Researcher: The target is a four-helix bundle copper-binding protein from Cyanobacteriota, possibly one domain of it, and the binder is a nanobody.

Target: MPHQINQSSIDVIVDCAVKCEHCADECIGSMPDCARLCRDCSQMCWTIAGFMSRGSQFIEQVSRACIDICETCAKECETHDNPHCQKCAEACRQSLEVFKKISTVAVGR

Starting nanobody: QVQLVESGGGLVQAEGSLRLSCLVSGDTSNMDSIGWYRQAPGKQREFVARIFRSGVTSYADSVRGRFTISKDNSKKTLYLQMGSLQPEDTAVYYCRLISDEAYWGQGTQVTVSS

Modelled complex:
């Protein structure tokens, strides 16, 4: 189990989930590939926020998958000049810092 | 209106270093991100590095570890510290600010000789 999950880390992940939901909705008609990536990222962020809130023994494994998904989503959203994509990309980058810390702590225990 | 003016470009030898500056003027209160792009002759403009409103940074894979983006809010200046430069880094470098509107600077030429 992770030993140092705190509320601020969960808040970062929840913010990412919300921003990715909004970005996916804004992208449906104009940027369907971006919309699909944002939906995937949001779903994973909601899922891991729940795992983190319960102190699940599987947080490290799910965090590794979230790194790949959030990186891909961030790279896609960064290519678009609109505010919702930039905000989503920023939130994904902030979440990546959380996931990398979780993975590092788990390895070093 | 936002204006972006790049400077600091020039000729440098391979493995050398160079620091680009982008002076920002106008209202940036709604800024989402600011960063650098580049365009080599005959190629499409490509992303180099960016700083988001929160201070989180992102780098293209080709420059990660060699380039560092930073900003000085008191001087309203964005910087790109470029190290370990290679001929492939030769390009016009552009400052870009994204807010409700997106802005480009005029560009500054960087030439890396072998």
């Amino acid at each position: 189990m992770p030993h140092q999950i705190n509320q601020s880390s969960i808040d970062v992940i929840v913010d990412c989930a919300v921003k990715c939901e909004h970005c996916a909705d804004e992208c449906i008609g104009s940027m369907p590939d971006c919309a699909r990536l944002c939906r995937d990222c949001s779903q994973m962020c909601w899922t891991i926020a729940g795992f983190m809130s319960r102190g699940s023994q599987f947080i490290e494994q799910v965090s590794r998958a979230c790194i790949d998904i959030c990186e891909t989503c961030a790279k896609e959203c960064e290519t678009h000049d609109n505010p919702h994509c930039q905000k989503c990309a920023e939130a994904c980058r902030q979440s990546l810092e959380v996931f990398k810390k979780i993975s590092t702590v788990a390895v070093g225990r | 209106q936002v204006q972006l003016v790049e400077s600091g470009g020039g000729l440098v030898q391979a493995e050398g270093s160079l620091r680009l500056s982008c002076l920002v003027s106008g209202d940036t209160s709604n800024m989402d991100s600011i960063g650098w792009y580049r365009q080599a002759p005959g190629k499409q403009r490509e992303f180099v590095a960016r700083i988001f409103r929160s201070g989180v940074t992102s780098y293209a894979d080709s420059v990660r570890g060699r380039f560092t983006i930073s900003k000085d809010n008191s001087k309203k200046t964005l910087y790109l510290q470029m190290g370990s430069l290679q001929p492939e880094d030769t390009a016009v470098y552009y400052c870009r600010l994204i807010s409700d509107e997106a802005y480009w600077g005029q560009g500054t030429q960087v030439t890396v000789s072998s």

Where is the site?

Modeller: It spans target K75 to Q94, two helical stretches joined by the H80–N82 loop. All structures and outcomes here are computed, not measured. Numbering is sequential along each chain, not an antibody scheme. Changed residues are always the nanobody's, and their partners the target's. Each round builds on the reference, the best design so far.

Researcher: Round one is S33T, F52H and D100S. In CDR1, S33 hydrogen-bonds to Q86; in CDR2, F52 rests against E78, Q86, A89 and E90; in CDR3, D100 grazes P83. What is the net effect on binding?

Modeller: A predicted loss, with no reliable pose. Smaller, more polar histidine may cover that patch poorly.

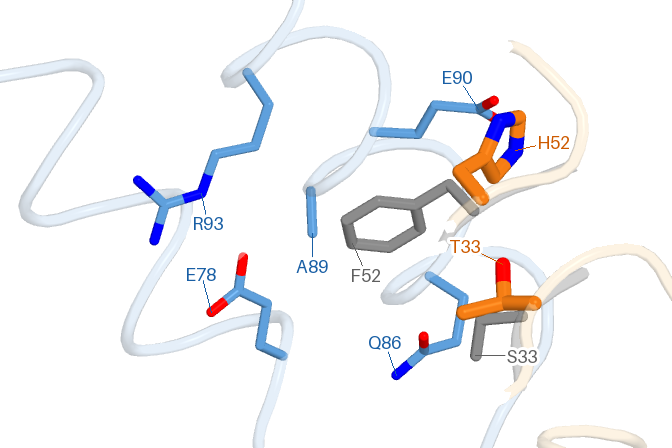
F52H and S33T near target E78, Q86, A89 and E90, with old side chains gray, new ones orange and target residues blue. Here and below, any dashes link polar atoms that lie close in one sampled model; the description keeps to bonds found in a majority of the models.

Researcher: D32 lies against P83 and forms a salt bridge with K87, while S58 hydrogen-bonds to E78 and R93. What happens with D32H and S58G?

Modeller: Predicted binding weakens, and placement is uncertain. Glycine has no hydroxyl to link E78 and R93, which may contribute.

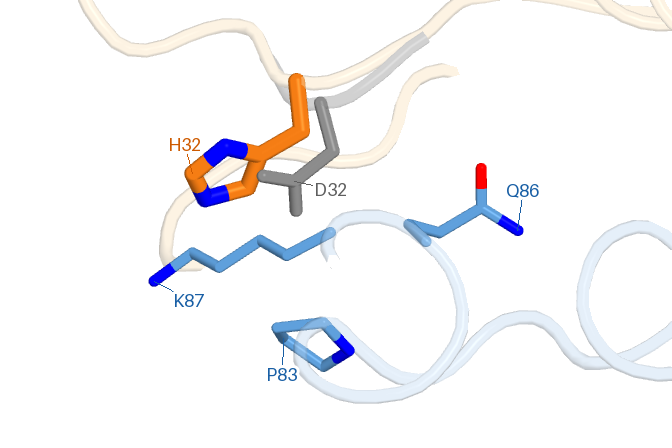
D32H near target P83, Q86 and K87.

Researcher: Could D32E, R53L and T57W weaken the interaction? D32 pairs with K87, while R53 only brushes E90, and T57 brushes R93.

Modeller: Yes, the prediction is weaker, without a trustworthy pose. Keeping the charge at 32 is not enough here, and the contacts don't reveal why.

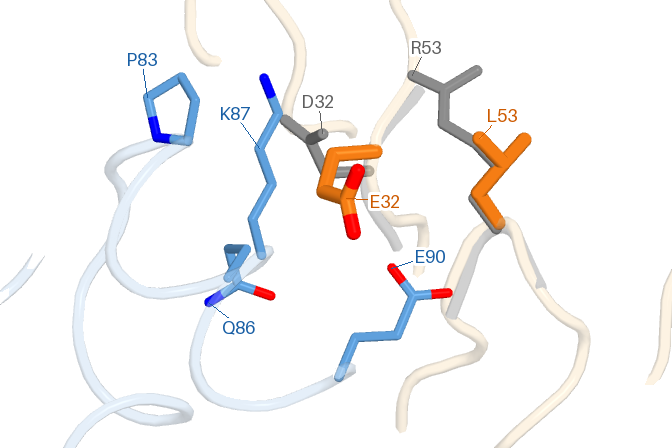
D32E and R53L near target P83, K87 and E90.

Researcher: S33 bonds to Q86, F52 covers the E78–E90 patch, S54 holds E90 through backbone and side chain, and R96 pairs with D81. Which way would S33N, F52Y, S54N and R96Y move binding?

Modeller: Downward, in the prediction, with no dependable pose. Several polar contacts are at stake together, so no single change takes the blame.

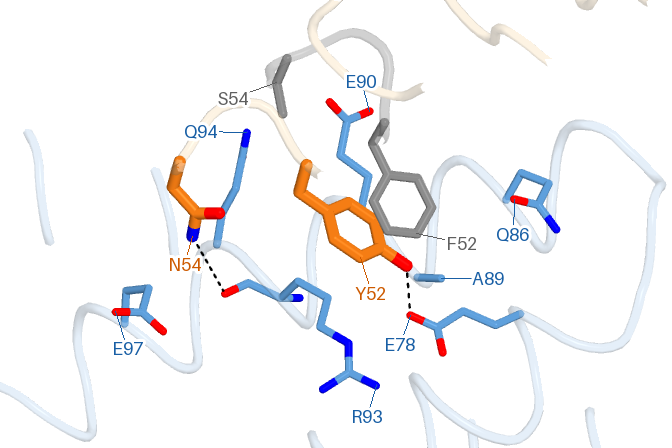
F52Y and S54N near target E78, Q86, E90 and Q94.

Researcher: What is the net effect of S58N and R96G? S58 links E78 and R93, and R96 makes the D81 salt bridge.

Modeller: A computed loss, with no settled pose. Asparagine may not fit where serine does, and glycine offers D81 nothing.

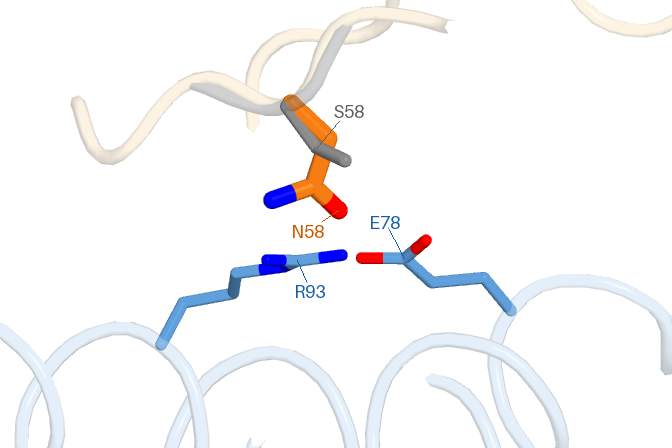
S58N near target E78 and R93.

Researcher: What happens with D32W, R50N and F52Y? D32 meets P83 and K87, R50 touches E78 and bonds to its backbone, and F52 lies over E78, Q86, A89 and E90.

Modeller: Predicted binding improves, making this the reference. W32 leans on P83 and K87, N50 hydrogen-bonds to Q86, and Y52 bonds to E78 while covering the rest of its patch. Nanobody Y37 and R96 now bond to E78's backbone, and framework F47 touches E78. Shortening residue 50 may make room for them, though the changes share the credit.

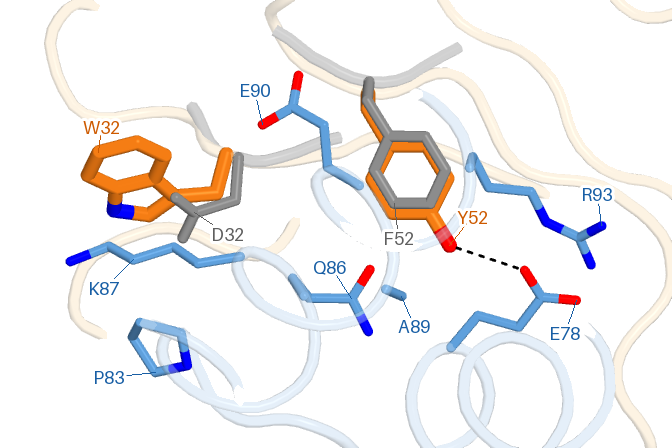
F52Y and D32W near target E78, P83, Q86, K87 and E90.

Researcher: Could Y52H, R53H, S58L and S99N weaken it? Y52 and S58 both bond to E78; R53 skims E90, and S99 skims P83.

Modeller: Yes, greatly, the prediction says, and no credible pose emerges. Removing both hydroxyls that hold E78 is a plausible cause.

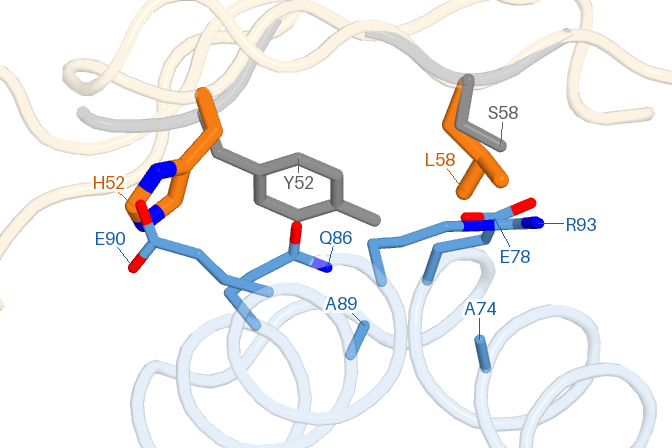
Y52H and S58L near target E78, Q86 and R93.

Researcher: S33 bonds to Q86, Y52 bonds to E78, and V56 sits against R93. Where would S33M, Y52K and V56E take binding?

Modeller: Far downward, as modelled, with placement unresolved. The new charges look complementary to E78 and R93, but probably cannot replace ring packing and hydroxyl bonds.

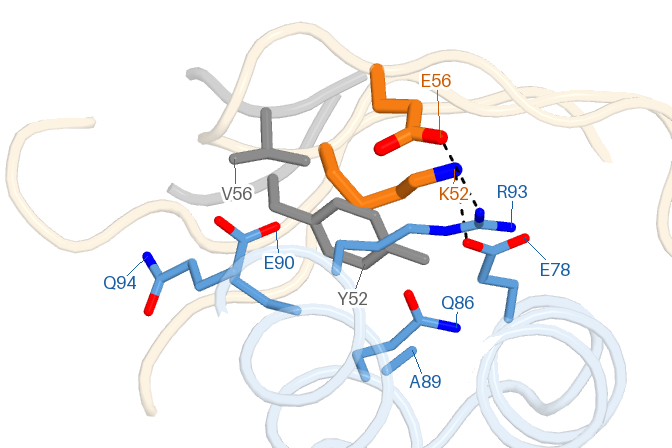
Y52K and V56E near target E78, E90 and R93.

Researcher: W32 rests on P83 and K87, N50 bonds to Q86, and R53 and D100 graze E90 and P83, respectively. What is the net effect of W32Y, N50R, R53K and D100E?

Modeller: A large predicted loss, without a reliable pose. Arginine at 50 may crowd the arrangement around E78.

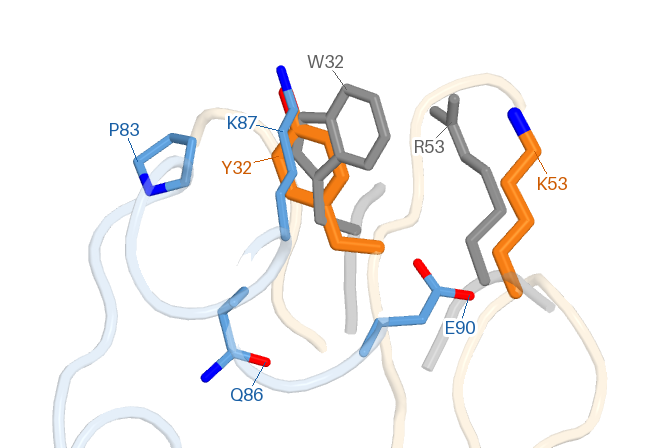
W32Y and R53K near target P83, K87 and E90.

Researcher: What happens with W32D, N50R and R53K, replacing those same contacts at 32, 50 and 53?

Modeller: Computed binding gets weaker. D32 regains its K87 salt bridge and K53 brushes E90, but R50 hardly reaches E78 or Q86. Nanobody Y37, F47 and R96 lose their E78 contacts. Y52 is still present, so tyrosine alone apparently cannot sustain that network.

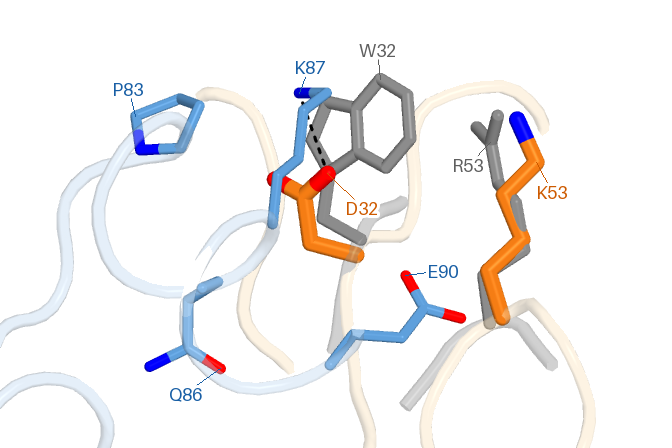
W32D and R53K near target P83, K87 and E90.

Researcher: Could Y52P, S99K and A102T weaken it? Y52 holds E78 and covers Q86, A89 and E90, S99 grazes P83, and A102 touches D81.

Modeller: Yes, a steep drop is predicted, with no convincing pose. Proline lacks the aromatic face and hydroxyl, and may distort CDR2.

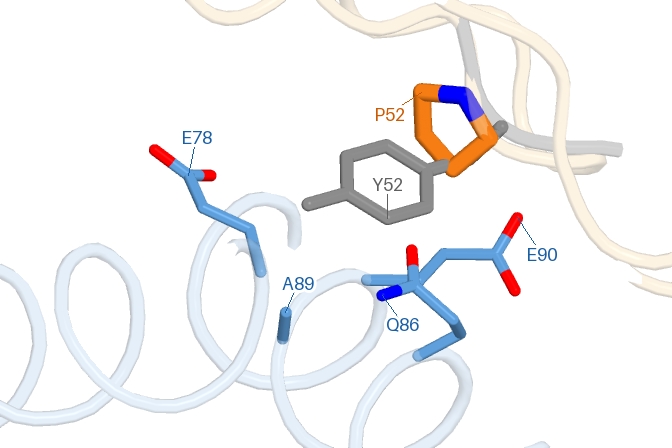
Y52P near target E78, Q86, A89 and E90.

Researcher: R53 skims E90, while R96 bonds to E78's backbone and pairs with D81. Which way would R53W and R96K move binding?

Modeller: Sharply downward in the prediction, leaving placement uncertain. Tryptophan may be too bulky, or lysine may span those partners poorly; this round cannot separate them.

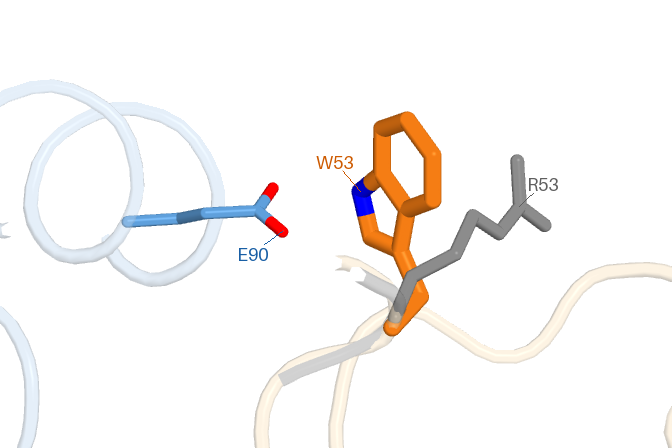
R53W near target E90.

Researcher: What is the net effect of R96L and D100E? R96 holds E78 and D81, and D100 brushes P83.

Modeller: A predicted gain, and a new reference. L96 rests against D81, and E100 still only brushes P83. Nanobody W32 leaves P83, reaches K19 and hydrogen-bonds to E90, while Y52 loses Q86 and I98 loses N82. W32's new contacts may offset the lost salt bridge.

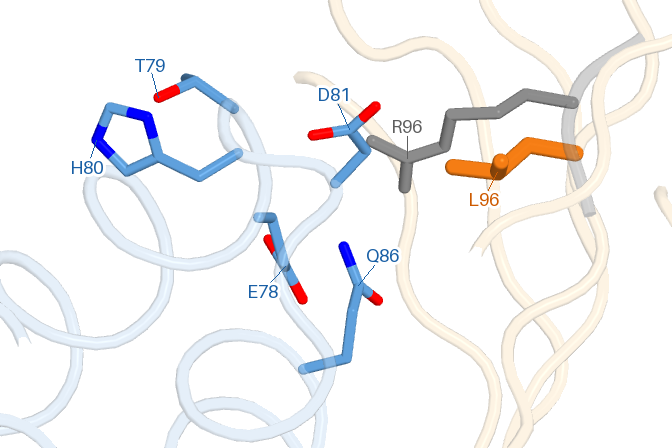
R96L near target E78, D81 and Q86.

Researcher: What happens with W32F, S33V and Y52H? W32 contacts K19, K87 and E90, S33 bonds to Q86, and Y52 bonds to E78.

Modeller: Predicted binding gets much weaker, with no dependable pose. Each change removes a hydrogen-bonding group in use, which probably adds up.

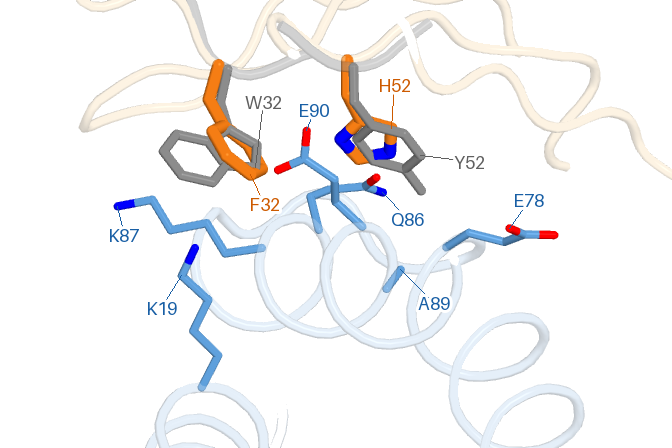
W32F and Y52H near target K19, E78, K87 and E90.

Researcher: N50 bonds to Q86, I98 lies against D81, P83 and Q86, R53 grazes E90, and S99 grazes P83. Could N50F, R53V, I98L and S99N weaken binding?

Modeller: Yes, it is expected to weaken, and the pose shifts. F50 skims E90, V53 has no steady partner, L98 meets Q86 and E90, and N99 makes a backbone hydrogen bond with K87. Nanobody S33 and Y37 gain bonds to E90 and E78, respectively, but W32 loses K19, K87 and its E90 bond. The gains apparently fail to compensate.

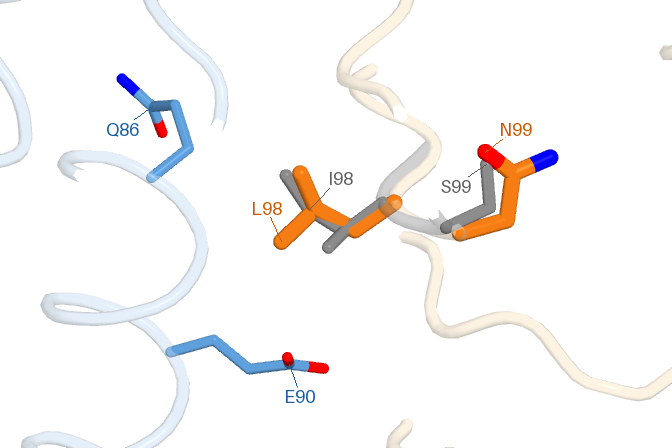
I98L and S99N near target Q86 and E90.

Researcher: Where would W32E, L96R and A102T take binding? W32 touches K19, K87 and E90, while L96 and A102 touch D81.

Modeller: Far downward, as computed, with no settled pose. Target E90 may repel glutamate at 32, or threonine may crowd D81.

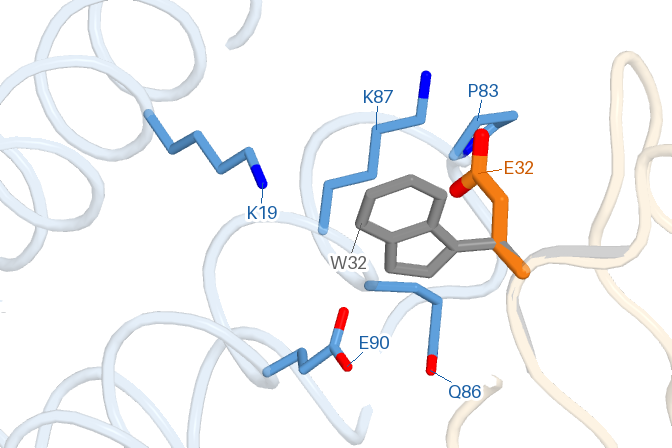
W32E near target K19, K87 and E90.

Researcher: What is the net effect of W32V, R53K, L96R and S99T? W32 meets K19, K87 and E90, L96 touches D81, R53 skims E90, and S99 skims P83.

Modeller: A predicted gain, so these carry forward. V32 nestles against Q86 and K87, and R96 pairs with D81 while bonding to Q86 and E78's backbone. K53 and T99 remain peripheral. Nanobody Y52 regains Q86, though Y37 loses a bond to Q86 and W104 one to D81. Compact valine may suit the restored arginine network, but neither change is isolated.

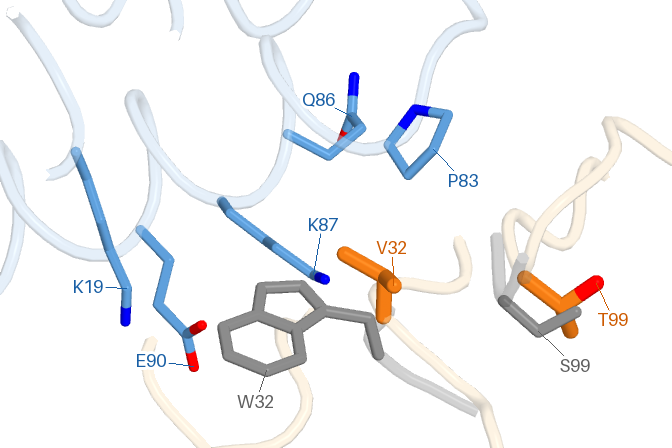
W32V and S99T near target P83, Q86, K87 and E90.

Researcher: Which design is best overall?

Modeller: That one, with D32V, R50N, F52Y, R53K, S99T and D100E relative to the start. It is predicted to bind far better, with moderate confidence in the interface.

Final nanobody: QVQLVESGGGLVQAEGSLRLSCLVSGDTSNMVSIGWYRQAPGKQREFVANIYKSGVTSYADSVRGRFTISKDNSKKTLYLQMGSLQPEDTAVYYCRLITEEAYWGQGTQVTVSS

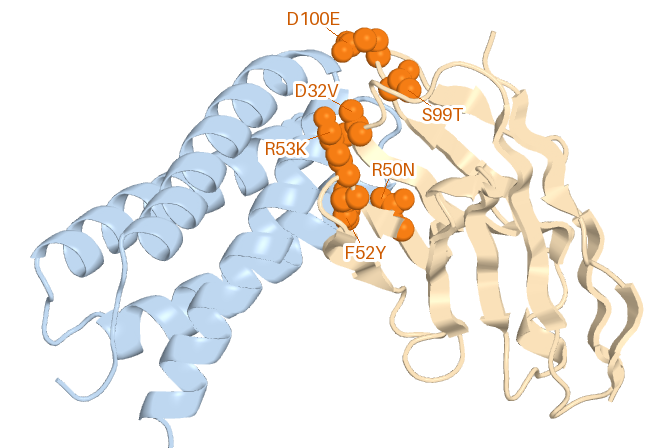
The final complex, target pale blue and nanobody pale orange, with side chains that differ from the start as orange spheres.

Researcher: What does this target want from a binder?

Modeller: The predictions favor hydrogen bonds around target E78 and Q86. On the nanobody, that means tyrosine at 52, asparagine at 50 and serines at 33 and 58, supported by framework Y37 and F47. Small, polar S54 holds E90 and Q94, V56 and I98 supply packing, and D61 pairs with K75.

Position 32 does best with valine or tryptophan and needs no salt bridge. At 96, arginine links E78, D81 and Q86, though leucine also serves alongside W32. Positions 53, 99 and 100 make little contact.

The predictions argue against bulk at 50, acids at 32, losing the ring at 52 or shrinking it to histidine, and replacing the bonding serines. Because changes come in groups, these are preferences inferred from combinations.